# Editing a minibinder against a BLUF domain-containing protein

Target, a BLUF domain-containing protein (possibly a single domain of it): MPHTLCYVSSAKSSLTDLDIDHLFRVNKRNNTKYGISGILVYNYGNFLQILEGDKQTIYFLFEKISQDSRHNNIIKLIDASTDEHIFEGYDSGFVIVENSKKLNQLKKYLDWVKEAELNTVDKIINIVENFIVKK

Starting design, a 68-residue minibinder: SRIEERIRRLQAAAKDFDTQILKKIDEIEEVDKGDKEGKKKKNEQLRQLFNMWFKTNAGIDKLEEQLQ

Computed backbone of the complex, before any changes:
Amino acid sequence: MPHTLCYVSSAKSSLTDLDIDHLFRVNKRNNTKYGISGILVYNYGNFLQILEGDKQTIYFLFEKISQDSRHNNIIKLIDASTDEHIFEGYDSGFVIVENSKKLNQLKKYLDWVKEAELNTVDKIINIVENFIVKK
Amino acid sequence: SRIEERIRRLQAAAKDFDTQILKKIDEIEEVDKGDKEGKKKKNEQLRQLFNMWFKTNAGIDKLEEQLQ
């Protein structure tokens, strides 16, 4: 069944840039390997991740993510069956968003998706937009 | 210890922000589509809740490093 899971979490303050980069590479590799589309946003020391795909596969990946010691304070914001995959056509299908250029590109993509007026995706888009806004 | 007590208080605050974030997301979904100002106000509130949650978590991490 098509499914979407969205969570936010905090990176451990002790992580180096190399630790964060390794996390990005492993996350993208695993999600791509298992046919999961979505995004991983790293902004101001915090993660937001969206996983789109098979429900059982997402739960398997989320269990591993939840046990990863490189972040904590995980909040699952969405865990629902969905007919729409927002990010399947975005870039390579799963995208790491970790700098201001990629954040701006994501904002433009989300604006474009909103023009399609798919009510079922408004919740996901609102969460992402409010997570990435400048403080 | 004093540091451990401060950590527990921040952890309780973070859990309270978890609840408020989830509730605010639900409130935004319930706003009438024609009520653009209501939706804008609630989105601003959600952003502020994320910011407070981020700050609380950063504070917890900093204090936990002091225990080591």

The site combined target strands (Val8 to Ser10, Asn46, Ile75, Leu77), a helix (Asp122 to Phe131) and bordering loops (Ser13, Asn73, Val133, Lys135). Binder helix 1 lay across target Ile75, Leu77, Lys123 and Ile127, while helix 2 ran from target Asn130 past Phe131 to Ser13.

All structures and changes in binding described here were predicted by computation; none was measured. Each round edited the best design so far, the incumbent, and was compared with it.

## Polar contacts of helix 2 and the middle of helix 1

Round 1 made p.Lys39Arg, at a helix 2 lysine that only grazed target Asp122 and Asn126. Predicted binding was essentially unchanged, and the incumbent stayed. The arginine brushed target Asn126, so exchanging one long cationic side chain for another probably mattered little at this fringe.

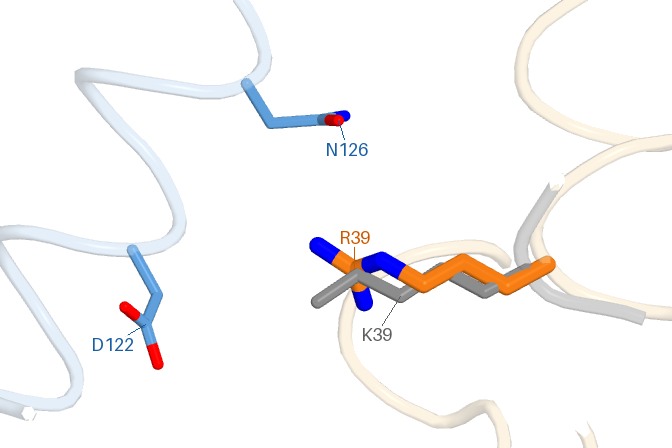
Close-up of p.Lys39Arg, with the old side chain in gray, the new one in orange, and target Asp122 and Asn126 in blue. Dashes in these pictures mark polar contacts in a single prediction; the text counts only contacts that most of the models share.

Round 2 tried p.Asn51Asp, where the helix 2 asparagine rested against target Lys135. The edit was predicted to strengthen binding and was carried forward. The aspartate held no consistent contact with the target in this model, so direct contacts did not explain the gain, although attraction to the nearby lysine was plausible.

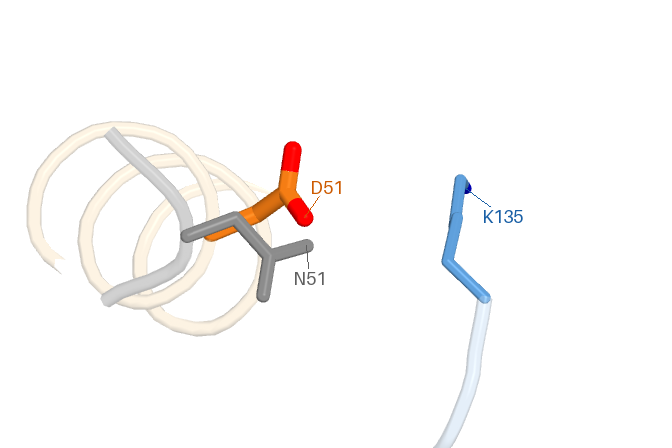
The p.Asn51Asp edit beside target Lys135.

In round 3, p.Asp61Met replaced an aspartate that lay against target Ser13, late in helix 2. The variant underperformed the incumbent in silico and was dropped. Methionine still touched the serine, but this polar loop may favor a carboxylate, which can accept hydrogen bonds as it had in the starting design.

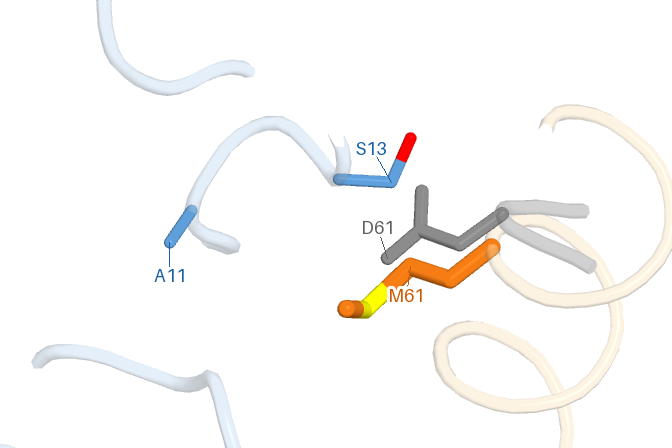
The p.Asp61Met edit with target Ala11 and Ser13.

Round 4 combined p.Ile25Tyr + p.Arg47Phe. The helix 1 isoleucine had contacted target Leu77 and Ile127, while the helix 2 arginine had hydrogen-bonded to target Asn130 and leaned on Val133. Predicted affinity was far lower, and neither edit was kept. The binder could no longer be placed reliably. Tyrosine may have crowded the aliphatic patch, and a phenyl ring cannot replace arginine's hydrogen bond, but the two effects were not separated.

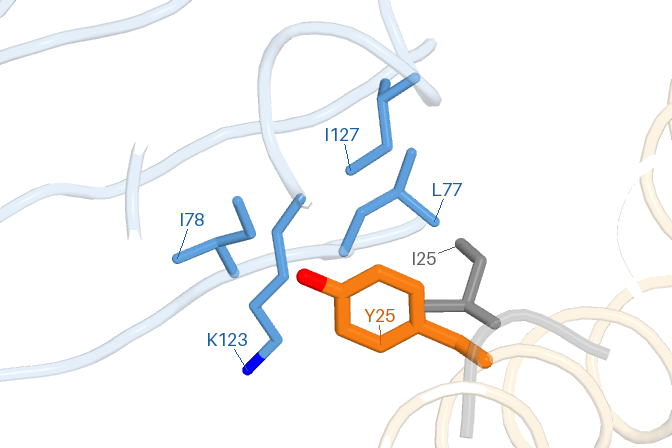
The p.Ile25Tyr edit among target Leu77, Ile78, Lys123 and Ile127.

Round 5 introduced p.Asn43Asp at a helix 2 residue hydrogen-bonded to target Asn130. Predicted binding improved, and the variant became the incumbent. Aspartate retained the bond and also nestled against the asparagine. A carboxylate of nearly the same size may have been a better acceptor for the target's amide.

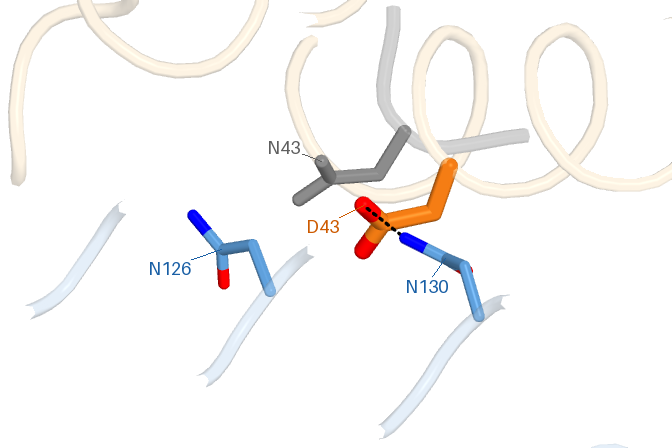
The p.Asn43Asp edit with target Asn126 and Asn130.

## The strand face and the central patch

Round 6 paired p.Leu22Ala + p.Phe50Ile. The leucine, on helix 1, had covered target Ile75 and Leu77, and the phenylalanine, on helix 2, had met target Val8, Asn130 and Phe131. The pair was predicted to weaken binding greatly and was discarded. No dependable arrangement of the complex emerged. Both edits removed nonpolar bulk, probably leaving the central patch underfilled, though either could have dominated.

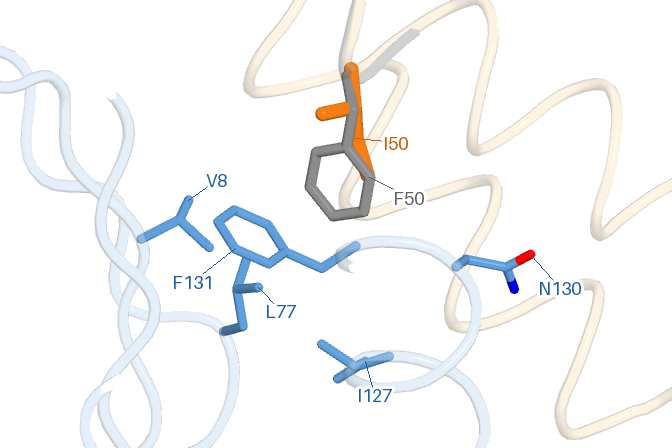
The p.Phe50Ile edit, overlaid on the earlier design's pose, with target Val8, Leu77, Ile127, Asn130 and Phe131.

Round 7 tested p.Ile28Leu + p.Trp53Lys. The helix 1 isoleucine had touched target Asn126, and the helix 2 tryptophan had spread over target Val8, Ser9, Asn73 and Ile75. This variant outperformed the incumbent in silico, so both edits were carried forward. Leucine kept the contact with target Asn126, whereas lysine only skimmed target Val8, Asn73 and Ile75. Binder Phe50 also lost touch with target Val8, and binder Asn57 lost its hydrogen bond to target Asn73. These contacts did not account for the gain, and neither edit could be credited alone, but the large aromatic ring appeared dispensable.

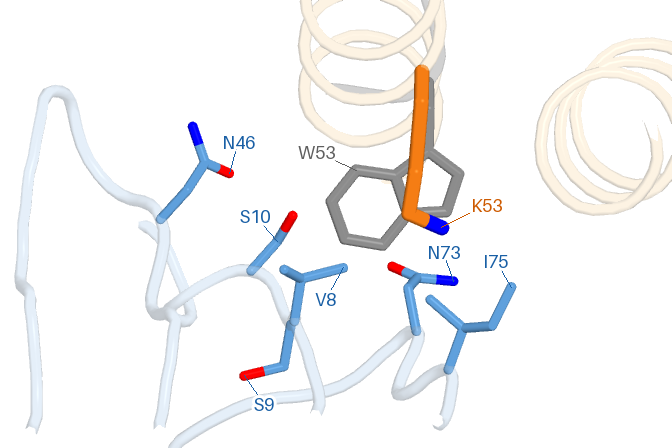
The p.Trp53Lys edit facing target Val8, Ser9, Ser10, Asn46, Asn73 and Ile75.

In round 8, p.Asp18Glu lengthened a helix 1 side chain that sat against target Ile75. Predicted binding was sharply reduced, and the aspartate stayed. Glutamate still reached that isoleucine, but binder Leu22 no longer did. Since the charge was the same, the extra methylene may have disturbed the neighboring hydrophobic packing.

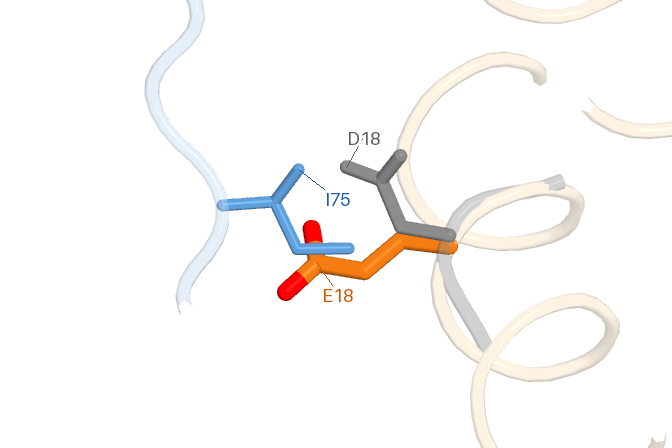
The p.Asp18Glu edit next to target Ile75.

Round 9 made p.Leu46Asn, at a helix 2 leucine lying against target Asn130. The edit was predicted to diminish binding severely and was rejected. With no trustworthy placement of the binder, new contacts could not be read. Although its partner was polar, the leucine probably supplied nonpolar cover beside the target helix, and asparagine is also a poorer helix former.

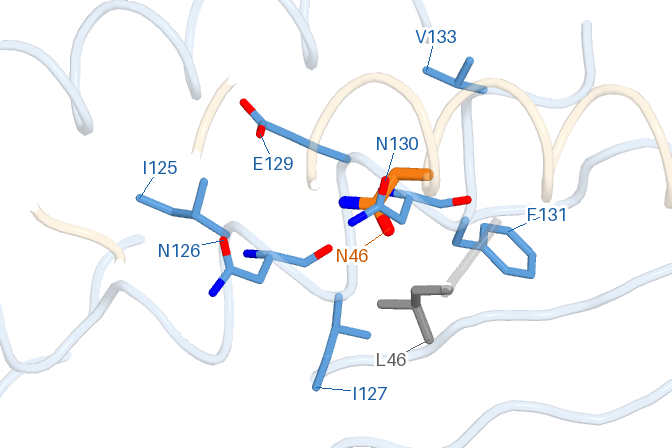
The p.Leu46Asn edit, overlaid on the earlier design's pose, with target Ile125, Asn126, Ile127, Glu129, Asn130, Phe131 and Val133.

Round 10 added a hydroxyl, through p.Phe50Tyr, to the ring seated among target Leu77, Asn130 and Phe131. The variant underperformed in silico by a wide margin, and phenylalanine was retained. Tyrosine hydrogen-bonded to the backbone of target Ile127 and still met Asn130 and Phe131, but lost Leu77. The new bond probably did not repay the cost of burying a polar group and shifting a well-fitted ring.

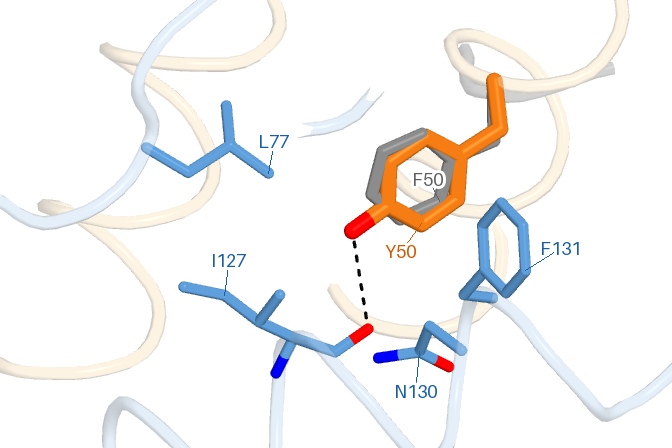
The p.Phe50Tyr edit among target Leu77, Ile127, Asn130 and Phe131.

## The loops and the rim

Round 11 brought p.Ile21Val + p.Glu65Leu. The helix 1 isoleucine had made only glancing contact with target Leu77, and the glutamate, near the end of helix 2, had hydrogen-bonded to target Ser13. Predicted affinity was higher, and both edits entered the incumbent. Valine remained at the edge of target Leu77, while leucine gave up the hydrogen bond and just brushed the serine. The contacts offered no explanation. Leucine's good helix propensity might have played a part, but neither edit was tried alone.

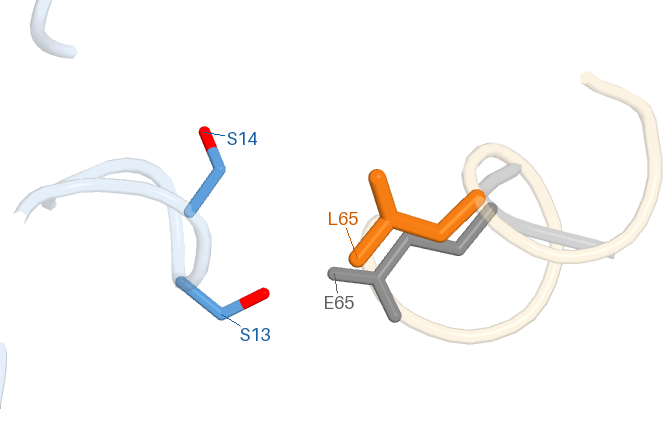
The p.Glu65Leu edit near target Ser13 and Ser14.

Round 12 applied p.Asp51Pro to the aspartate from round 2, which by then lay against target Lys135 in a salt bridge. The change was predicted to weaken binding drastically and was not kept. The model gave no reliable bound position. Proline removed the charge and, lacking a backbone amide hydrogen, probably distorted helix 2 right beside binder Phe50.

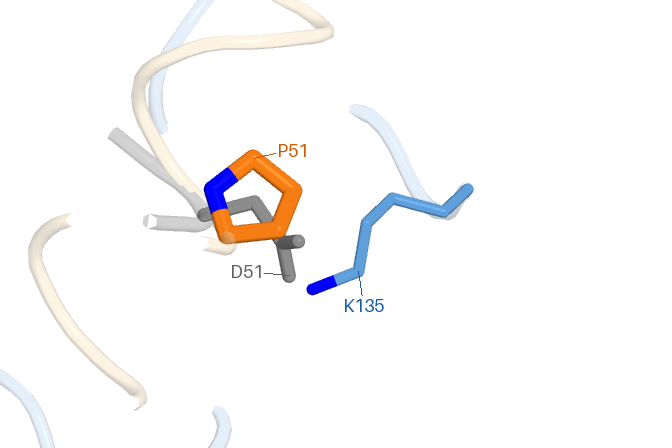
The p.Asp51Pro edit, overlaid on the earlier design's pose, with target Lys135.

Round 13 joined p.Glu29Asp + p.Asn57Asp. The helix 1 glutamate had rested on target Lys123, and the helix 2 asparagine had hydrogen-bonded to target Ser10 while touching Asn73. Predicted affinity was about the same, leaving the incumbent in place. Binder Asp29 still met the lysine, and binder Asp57 kept only target Asn73. Meanwhile, binder Lys53 gained a hydrogen bond to the backbone of target Asn73 and a contact with target Ile75, which binder Leu22 lost. Gains and losses may have roughly cancelled.

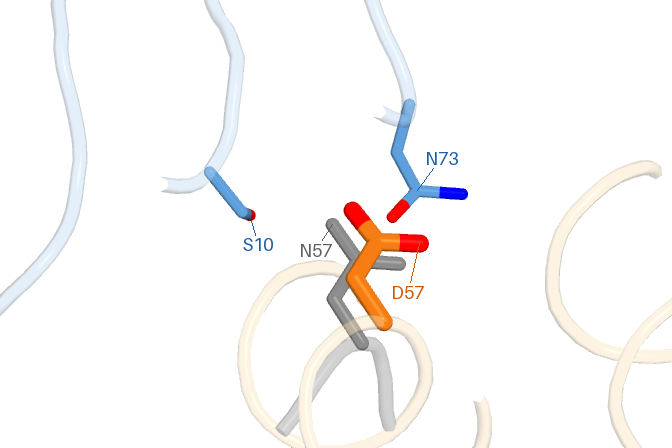
The p.Asn57Asp edit with target Ser10 and Asn73.

## Along the target helix and its margins

Round 14 tried p.Glu29Ile + p.Phe50Val, replacing the glutamate beside target Lys123 and the ring that contacted target Leu77, Asn130 and Phe131. Predicted binding was greatly reduced, and the pair was dropped. The binder found no convincing position. Valine was probably too small for the ring's space, in keeping with round 6, although a contribution from the new isoleucine could not be excluded.

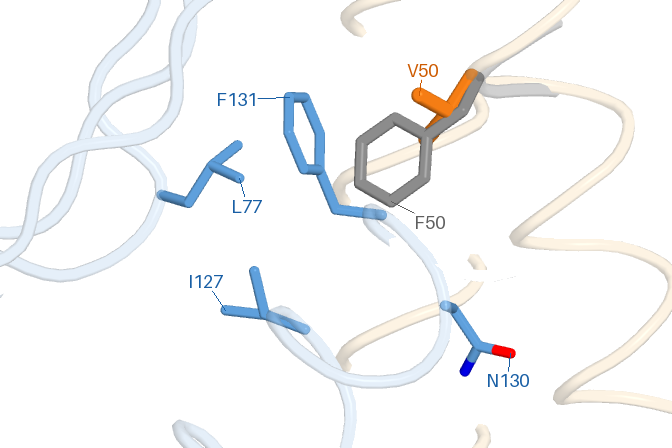
The p.Phe50Val edit, overlaid on the earlier design's pose, with target Leu77, Ile127, Asn130 and Phe131.

In round 15 the edits were p.Ile25Val + p.Asp43Glu. The isoleucine had touched target Leu77, Lys123 and Ile127, and the aspartate had hydrogen-bonded to target Asn130. Together they were predicted to diminish binding substantially, so the incumbent stood. Valine no longer reached target Leu77. Glutamate stayed against target Asn130 but lost the hydrogen bond and approached the like charge of target Glu129. Binder Lys33 also lost a salt bridge to target Asp122, while binder Lys53 gained a hydrogen bond to the backbone of target Asn73. Thinner packing, charge repulsion or the lost polar contacts could each have contributed.

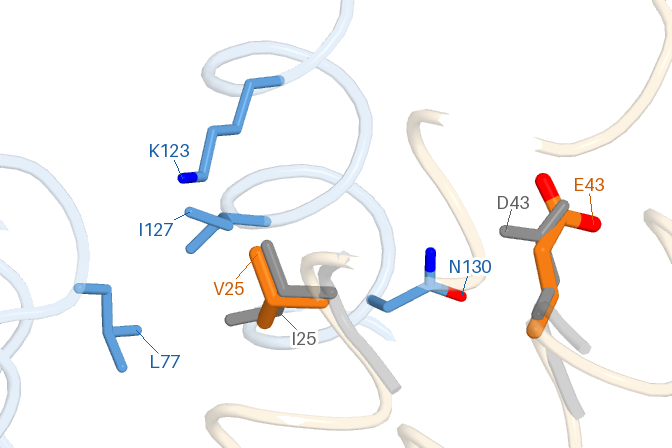
The p.Ile25Val + p.Asp43Glu edits with target Leu77, Lys123, Ile127 and Asn130.

Round 16 made p.Asp18Asn + p.Glu29Asp, at helix 1 residues contacting target Ile75 and Lys123, respectively. The variant performed on a par with the incumbent in silico and was not adopted. Both contacts persisted. Set beside round 8, this suggested that length mattered more than charge at binder position 18.

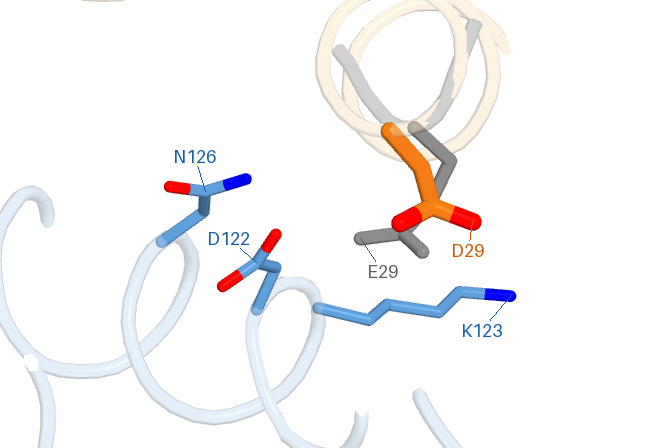
The p.Glu29Asp edit near target Asp122, Lys123 and Asn126.

Round 17 combined p.Ile25Leu + p.Leu46Ser. The isoleucine had sat among target Leu77, Lys123 and Ile127, and the leucine against target Asn130. Predicted affinity was much lower, and both edits were set aside. The complex could not be modelled with confidence. A small polar residue at binder position 46 was a likely cause, given round 9, but altered branching at position 25 may also have hurt.

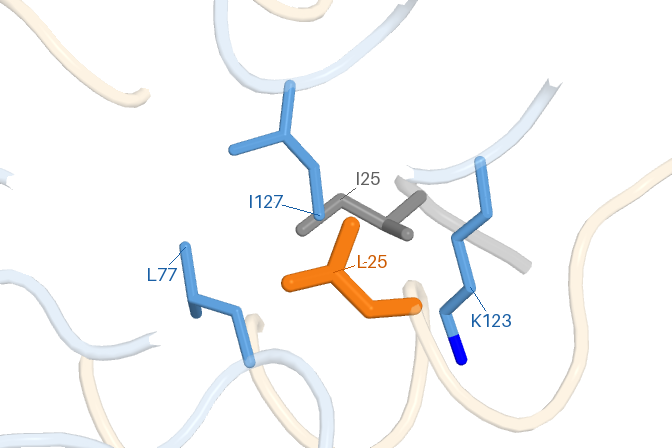
The p.Ile25Leu edit, overlaid on the earlier design's pose, with target Leu77, Lys123 and Ile127.

Round 18 tested p.Asn57Asp alone, at the residue that hydrogen-bonded to target Ser10 and lay against Asn73. Predicted binding was effectively unchanged, and asparagine remained. As in round 13, aspartate kept target Asn73 and lost Ser10, while binder Lys53 bonded to the backbone of target Asn73. One hydrogen bond may have stood in for the other.

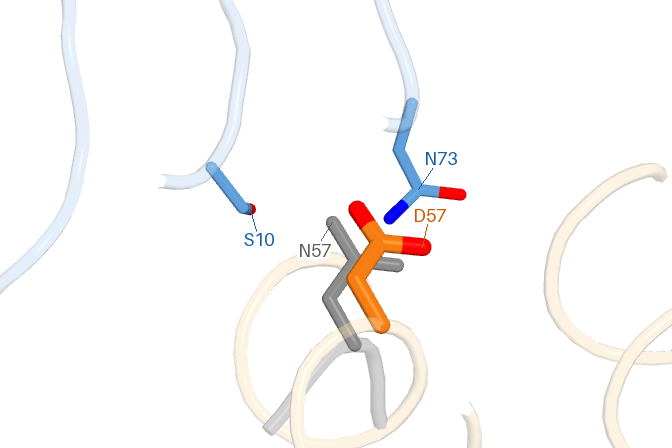
The p.Asn57Asp edit beside target Ser10 and Asn73.

Round 19 placed p.Asp32Pro in the loop between the binder's helices, where the aspartate had no lasting contact with the target. Predicted affinity stayed about level, and the edit was not carried forward. Proline made no stable contact either, and the loop presumably accommodated its restricted backbone.

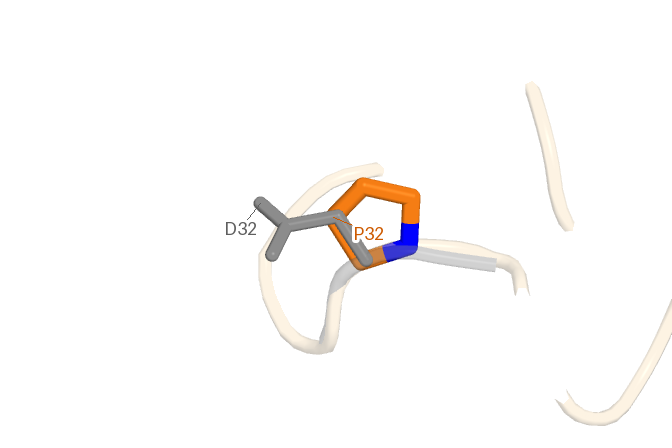
Close-up of p.Asp32Pro, with no target residue near enough to be drawn.

## The whole interface

The best design was the incumbent established in round 11, carrying p.Ile21Val + p.Ile28Leu + p.Asn43Asp + p.Asn51Asp + p.Trp53Lys + p.Glu65Leu. It far outperformed the starting design in silico, and its interface was predicted with confidence.

Final design: SRIEERIRRLQAAAKDFDTQVLKKIDELEEVDKGDKEGKKKKDEQLRQLFDMKFKTNAGIDKLELQLQ

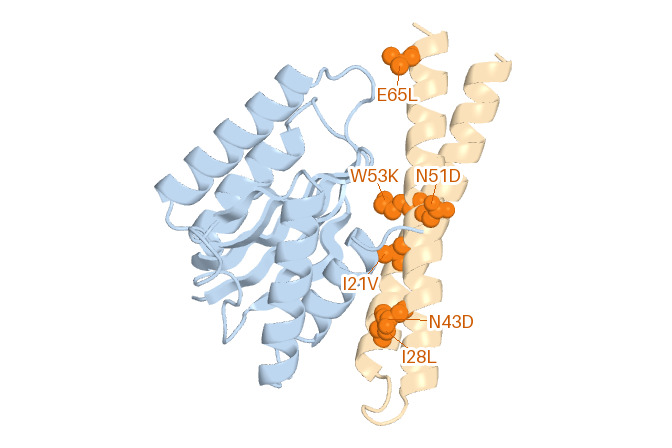
The whole final complex, with the target in pale blue, the binder in pale orange and side chains that differ from the start as orange spheres.

The predictions favored a closely fitted hydrophobic center over target Ile75, Leu77, Ile127, Asn130 and Phe131. The clearest preferences were phenylalanine at binder position 50 and leucine at 46, each supported by a single edit. Binder Leu22 and Ile25 also seemed worth preserving, although they were changed only in pairs. Binder Phe54, against target Asn46 and Phe131, went untested.

Around that center, the predictions favored short polar side chains on the binder: aspartate at 43 for target Asn130, at 51 for target Lys135 and at 61 for target Ser13, with aspartate or asparagine at 18. Binder Arg47 also hydrogen-bonded to target Asn130, though its worth was never isolated. Binder positions 29, 39 and 57 tolerated similar residues, and position 53 did not need tryptophan, at least alongside Leu28.

The binder changes to avoid, according to the predictions, were a smaller or hydroxylated side chain at 50, a polar one at 46, methionine at 61, proline at 51 within helix 2, and the longer glutamate at 18 and possibly 43.